The starting design was a 76-residue minibinder of two helices, and modelling could not place it reliably on its target, histidine-containing phosphotransfer protein 5-like isoform X1 from Chenopodioideae.

Target sequence: MEVRLWCVCYIQYQCWSQTMSVLKEALTRSMNTIITELEQEGLIDNLMNMCYGLKDVNGPYYFANLLQTLIEDTQNAILELGRLLEQAPINFQDMDQIAIKLRGSTSCVGICALAQKWLKFREGTQIFSKERCLLSLNEIRYEFVRIHSRLDAIIQLQANKIKVFRGQMTNSRNLLS

Starting sequence: LTEKQKERLKKRRREFKGNHDKWIDFDVNLFAASLGNSTSPAAHKATKDYRDALESLFSRVLKRKMKNKEEEEKAQ

The two are predicted to dock like this:
Amino acid sequence: MEVRLWCVCYIQYQCWSQTMSVLKEALTRSMNTIITELEQEGLIDNLMNMCYGLKDVNGPYYFANLLQTLIEDTQNAILELGRLLEQAPINFQDMDQIAIKLRGSTSCVGICALAQKWLKFREGTQIFSKERCLLSLNEIRYEFVRIHSRLDAIIQLQANKIKVFRGQMTNSRNLLS
Amino acid sequence: LTEKQKERLKKRRREFKGNHDKWIDFDVNLFAASLGNSTSPAAHKATKDYRDALESLFSRVLKRKMKNKEEEEKAQ
């Protein structure tokens, strides 16, 4: 009687474990597909894969937190630059400081196409040209739109992988108790 | 995981951490070179502001990570 119940629990655990493994693999393939597509389009470089590897040192939330922080910083920077460009007189030094910050953050994560647009924005601030800065800001908006939804998809896939890991740990504890 | 796979993973983790720190230094050096490696006070300020921005990004990300790490340690 007890041996038959133990065997049923063990078989159910093995089936559930295989299902969770298949789910984790599918989530990983989906993320890798998005990253490969971004690389083929020239939007990111290999530094993003290096940043993803830092999750092994810094925990499972690191990469999602990095991408979300960069998205927020970019959105806030675009809004602030739009505001600064409406002022009279324009504070080109404040805009240049924002561009330095975002170029650094964007380049460091491997979002090379957007980082190039931040570098180009600085050309406008260095010659004190409102018109060049407006054109460059529109290019930044365009490049951000190209990548934003796919970064969000990567963040969601990471969150789903964490939920799968937590489900496995909870079930293991329940079976042992 | 085999013992060989476990050791390779540990090595990759150390390489990524070391490469990340070196990459920040490398990127700051490229920024300084884009200013002609000028010794002017303005160039030094811009380079410092650039490094401070990179450090601020990772500090904010690590604050989120440090919270999650503390939660993991309490669960142990």

All structures and changes in binding were computed, and none was checked by experiment. Each step applied edits to the template, meaning the best design up to that point.

## Step 1: F16L, K45Y, R64Q

F16L in the binder's first helix was combined with K45Y and R64Q in its second. Without a settled pose, the old residues had no assignable partners. Predicted binding was reduced. The variant could not be placed either, so the cause remained unclear.

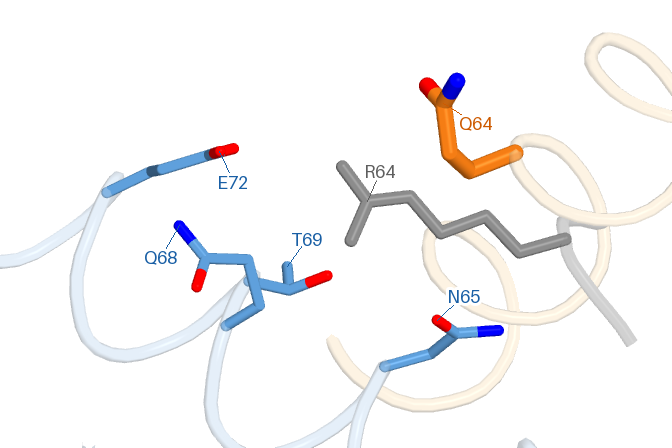
R64Q with target Asn65, Gln68, Thr69 and Glu72, showing the old side chain in gray, the new one in orange and target residues in blue. Only one of the repeated predictions is pictured each time, with dashes for its possible hydrogen bonds; the text follows the consensus of the predictions, so the two can differ.

## Step 2: Y50V, L57Q, F58I

Y50V, L57Q and F58I replaced two aromatic residues and a leucine in the second helix, all with unknown contacts. The variant was a poorer predicted binder. Its position stayed uncertain, although the loss of hydrophobic surface may have mattered.

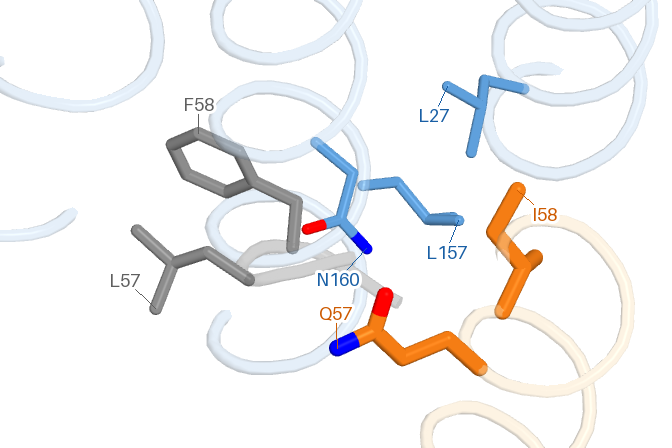
L57Q and F58I with target Leu27, Leu157 and Asn160, the old binder superimposed on the new pose.

## Step 3: K65I

K65I exchanged a second-helix lysine, which had no defined partner, for a branched hydrophobic residue. Predicted binding was essentially unchanged. No reliable pose emerged, and the template was kept.

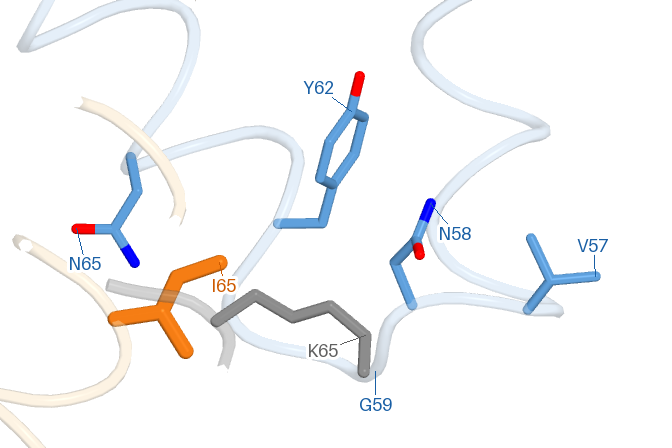
K65I with target Val57, Asn58, Tyr62 and Asn65.

## Step 4: V61N

V61N put a polar amide in place of a second-helix valine whose contacts were undetermined. It was predicted to weaken binding. The complex remained ill defined, but asparagine's low helix propensity and its polarity were both possible causes.

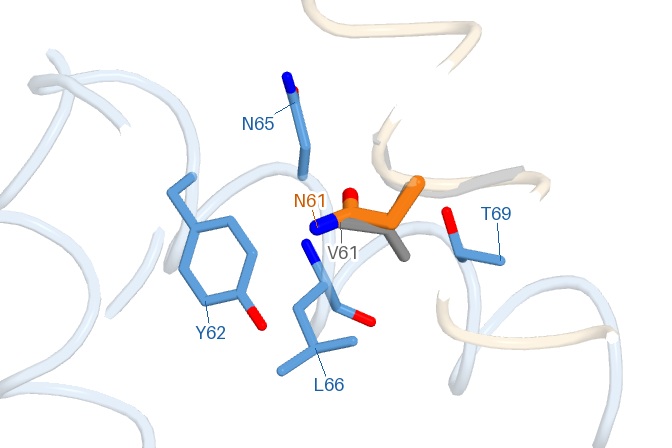
V61N with target Tyr62, Asn65, Leu66 and Thr69.

## Step 5: R60V

R60V removed the binder's neighbouring arginine, likewise without known partners. Predicted binding fell. No trustworthy pose was available to show whether charge or side-chain length was responsible.

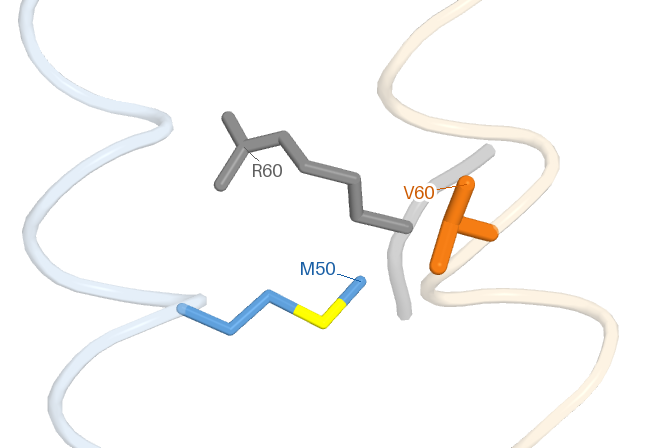
R60V with target Met50, the old binder superimposed on the new pose.

## Step 6: A46S, L57K, N68H

A46S, L57K and N68H were spread along the second helix of the still unplaced template. Together they were predicted to diminish binding, and no contacts emerged to explain why. As in step 2, binder Leu57 had become polar, but neither step isolated that change.

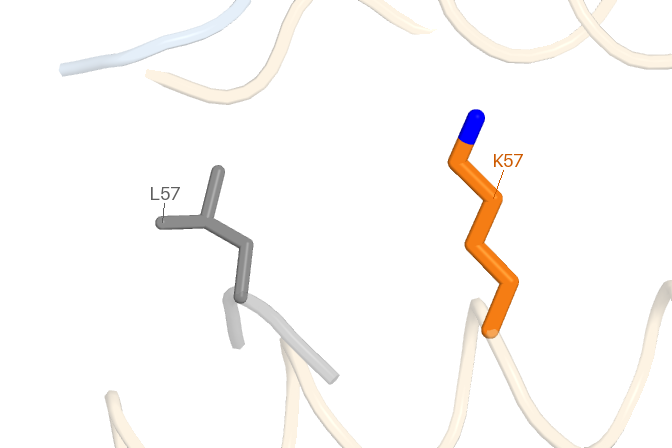
L57K, the old binder superimposed on the new pose, with no target residue near enough to draw.

## Step 7: R64V

R64V shortened and neutralised a second-helix arginine of undefined role. This gave a poorer predicted binder, again without a dependable pose. Since step 1 had also removed binder Arg64, both results were consistent with a preference for arginine there.

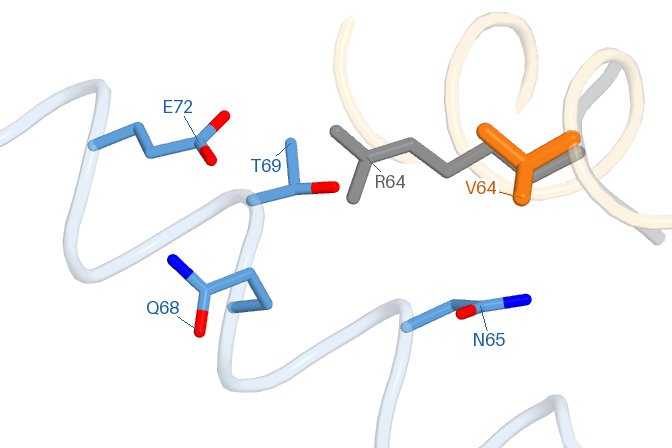
R64V with target Asn65, Gln68, Thr69 and Glu72.

## Step 8: W23Y

W23Y replaced a first-helix tryptophan, whose partners were unknown, with a smaller aromatic residue bearing a hydroxyl. Predicted binding improved greatly, and the variant became the template. The binder now had a defined pose against the target's helices. Its Tyr23 lay against target Met50, Cys51 and Leu54 and hydrogen-bonded to the backbone of Cys108. Tyrosine probably suited this site by covering a hydrophobic patch while reaching a backbone group, a fit the bulkier indole may not have allowed.

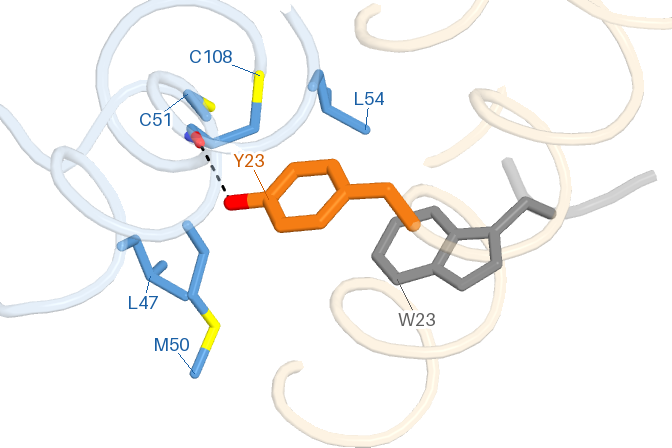
W23Y with target Met50, Cys51, Leu54 and Cys108, the old binder superimposed on the new pose.

## Step 9: D27V

One turn further along the first helix, D27V altered an aspartate that rested on target Cys108. Predicted binding was probably reduced, and the template stood. Valine kept that contact, while binder Phe31 lost its packing with target Arg103, which may have contributed.

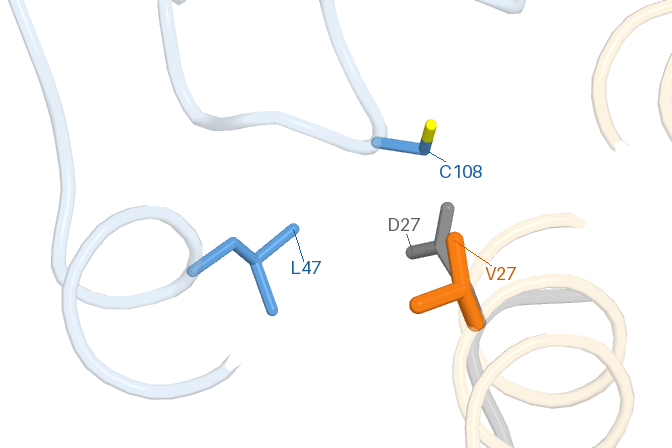
D27V with target Leu47 and Cys108.

## Step 10: F16T, A53W, S56K

F16T, A53W and S56K were made together. Binder Phe16 had no consistent partner, Ala53 sat against target Lys101 and Gly104, and binder Ser56 grazed Lys101. The edits were predicted to weaken binding sharply. The pose shifted, with Trp53 meeting target Ile100, Lys101, Gly104 and Cys108, while the other new residues made no lasting contact. Tryptophan may have been too large where alanine let the helices approach closely, though it was not tested alone.

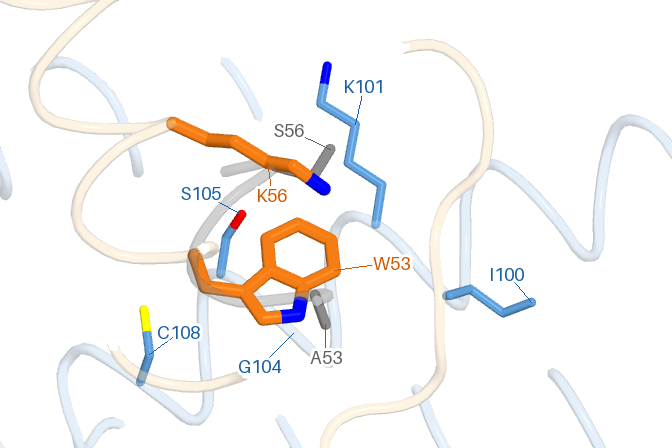
A53W and S56K with target Ile100, Lys101, Gly104 and Cys108, the old binder superimposed on the new pose.

## Step 11: F16N, V61F, L62N

This step combined F16N, V61F and L62N. Binder Val61 was nestled among target Tyr62, Asn65, Leu66 and Thr69, whereas binder Leu62 only brushed target Asn58 and binder Phe16 had no stable contact. The modelled interface deteriorated severely, leaving no reliable pose. Crowding by Phe61 was one plausible cause, and destabilisation of the helices by the asparagines another.

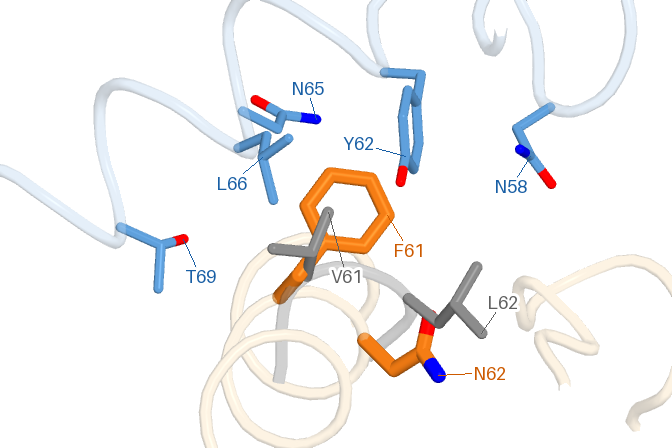
V61F and L62N with target Asn58, Tyr62, Asn65, Leu66 and Thr69.

## Step 12: D27V, L54V, K65I

D27V and K65I reappeared alongside L54V. Binder Asp27 had touched target Cys108, binder Leu54 had touched Gly104 and Cys108, and binder Lys65 had lain against target Asn58, hydrogen-bonding to its backbone. The combination was predicted to strengthen binding and was carried forward.

Val27 now reached target Leu47 as well as Cys108, Val54 retained only Cys108, and Ile65 leaned on target Tyr62 and Asn65. Binder Phe16 also gained Tyr62, while binder Leu57 and Phe58 lost target Thr69 and Leu54, respectively. New hydrophobic packing may have outweighed the losses. No single edit could be credited, since D27V alone had probably been unfavourable and K65I had been neutral in the starting design.

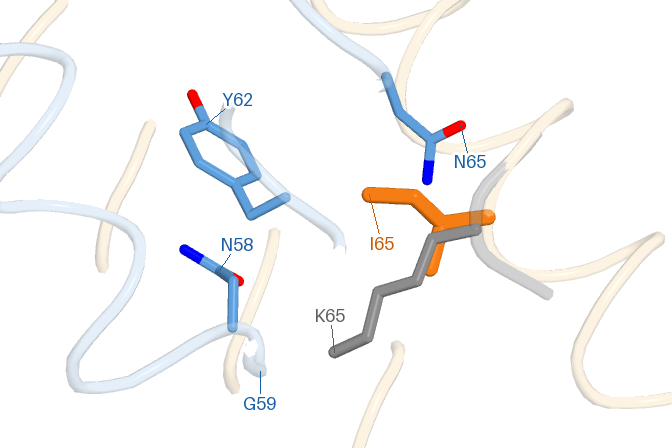
K65I with target Asn58, Gly59, Tyr62 and Asn65.

## Step 13: Y23V

Y23V removed the side chain that covered target Met50, Cys51 and Leu54 and bonded to the Cys108 backbone. The result was a poorer predicted binder. Valine kept only Met50 and Leu54. Binder Val27 also lost target Leu47 and Cys108, and binder Tyr50 lost its hydrogen bond to target Ser107, suggesting that Tyr23 had helped seat the surrounding interface.

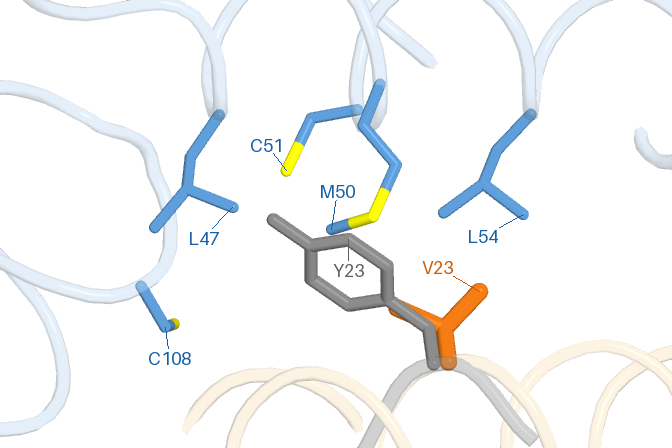
Y23V with target Leu47, Met50, Cys51, Leu54 and Cys108.

## Step 14: H20Y, Y23D, L57V

H20Y, Y23D and L57V involved both helices. Binder His20 had packed and hydrogen-bonded with target Tyr62, Tyr23 had occupied its patch beside target Cys108, and binder Leu57 had contacted target Leu66 and Ser105. Predicted binding dropped steeply, and the binder could no longer be placed. A carboxylate on the hydrophobic patch was a likely contributor, although the edits could not be separated.

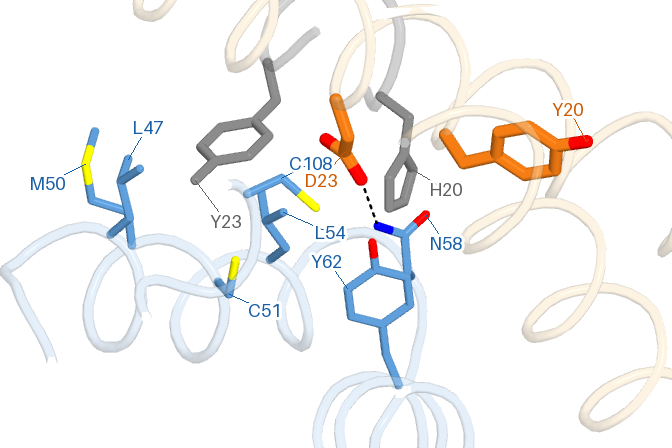
Y23D and H20Y with target Met50, Cys51, Leu54, Tyr62 and Cys108.

## Step 15: N19E, R60Q, I65L

N19E, R60Q and I65L altered, in that order, a contact with target Val57, a salt bridge to Asp73, and packing against Tyr62 and Asn65. They were predicted to diminish binding greatly. No dependable pose remained. Loss of the salt bridge may have mattered, in keeping with step 5, but either other edit could have shared responsibility.

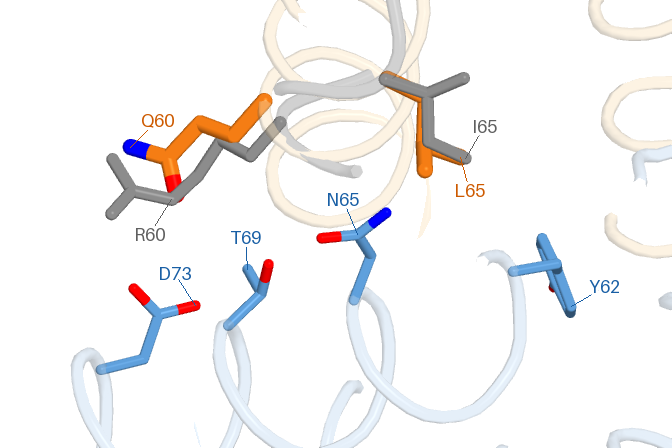
I65L and R60Q with target Tyr62, Asn65, Thr69 and Asp73, the variant superimposed on the earlier pose.

## Step 16: H20R

H20R replaced the first-helix histidine that packed and hydrogen-bonded with target Tyr62. Predicted binding stayed about level, so the template was retained. Arginine only skimmed target Leu54, Asn58 and Tyr62. Binder Leu57 and Phe58 gained target Thr69 and Tyr62, respectively, perhaps compensating.

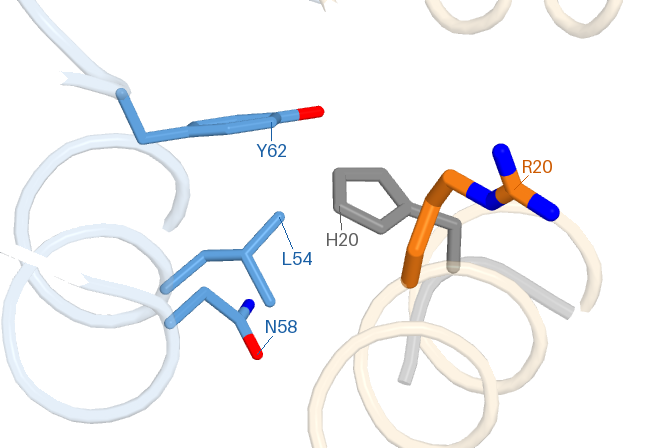
H20R with target Leu54, Asn58 and Tyr62.

## Step 17: H20F

H20F exchanged the same histidine, beside target Tyr62, for a nonpolar ring. The modelled interface improved, and this variant became the template. Phe20 gave up the hydrogen bond but pressed against both Asn58 and Tyr62 of the target. Binder Leu57, Arg60 and Arg64 gained target Thr69, while binder Phe16, Tyr23 and Phe31 lost target Tyr62, Met50 and Arg103, respectively. Packing therefore seemed more valuable here than the hydrogen bond. Tyrosine at this position, in step 14, had been confounded by other edits.

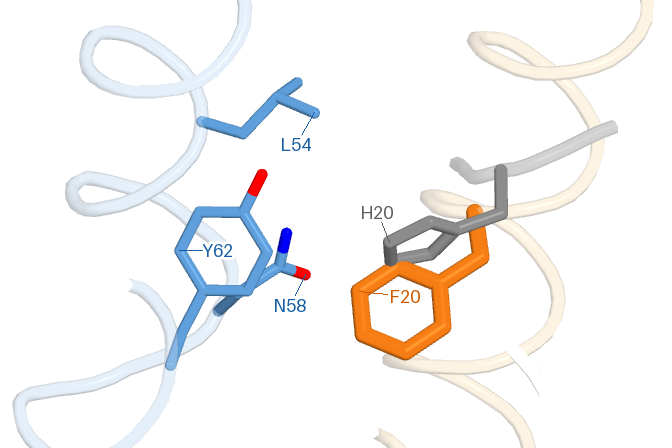
H20F with target Leu54, Asn58 and Tyr62.

## Step 18: K4A, F16I, K69L

K4A and F16I in the first helix accompanied K69L in the second. Binder Lys4 had no persistent contact, while Phe16 and Lys69 touched target Asn58 and Tyr61, respectively. The edits were predicted to boost binding and were kept. Each position's contacts were unchanged, but binder Arg12 now met target Asn58 and hydrogen-bonded to the backbones of Val57 and Asn58. The smaller Ile16 may have made room for it, although no edit was isolated.

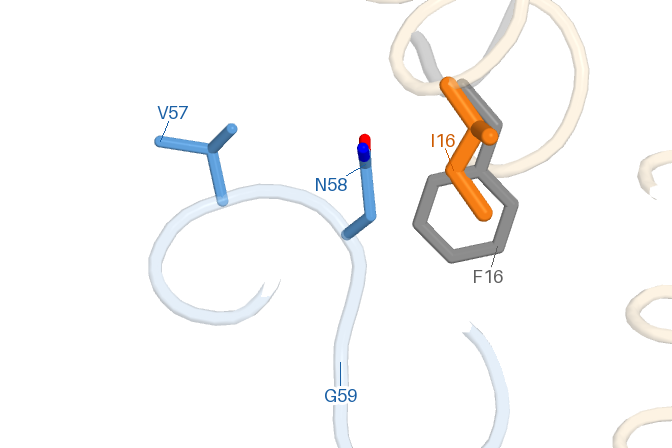
F16I with target Val57, Asn58 and Gly59.

## The best design and the target's preferences

The step 18 variant ranked highest, carrying K4A, F16I, H20F, W23Y, D27V, L54V, K65I and K69L. It was a far better predicted binder than the starting design, and its interface was modelled with confidence.

Final sequence: LTEAQKERLKKRRREIKGNFDKYIDFVVNLFAASLGNSTSPAAHKATKDYRDAVESLFSRVLKRIMKNLEEEEKAQ

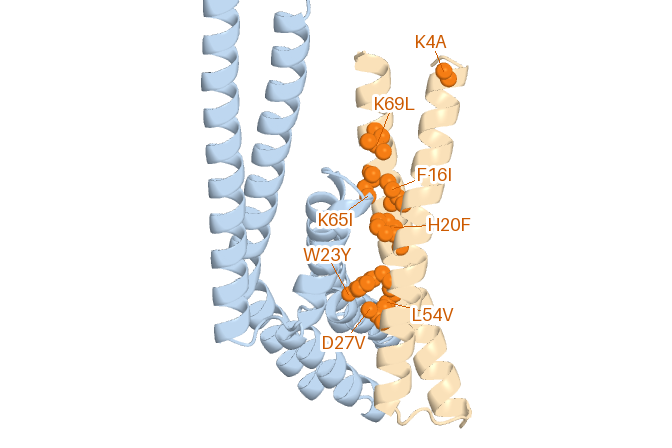
The whole final complex, with the target in pale blue, the binder in pale orange and side chains differing from the start as orange spheres.

On the binder's first helix, the predictions most clearly favoured tyrosine at position 23, which joined packing on target Cys51 and Leu54 with a hydrogen bond to the Cys108 backbone. They also favoured a nonpolar ring at position 20, against target Asn58 and Tyr62. Nearby, binder Arg12 and Asn19 supplied polar groups to the target backbone.

On the second helix, the favoured design placed small or aliphatic residues at positions 53, 54 and 57, facing the target's Lys101 to Cys108 stretch. Aliphatic residues at 61, 65 and 69 covered the target's Tyr61 to Thr69 stretch. Arginines at 60 and 64 flanked this hydrophobic stripe, forming salt bridges with target Asp73 and Glu72. Single edits supported binder Arg60, Val61 and Arg64, whereas the other preferences on this helix rested on combined edits.

The predictions argued against tryptophan or valine at position 23, asparagine at 61, and trading either arginine for valine. More tentatively, they disfavoured a negative charge at 23, polar residues at 57, and bulky aromatic residues at 53 or 61.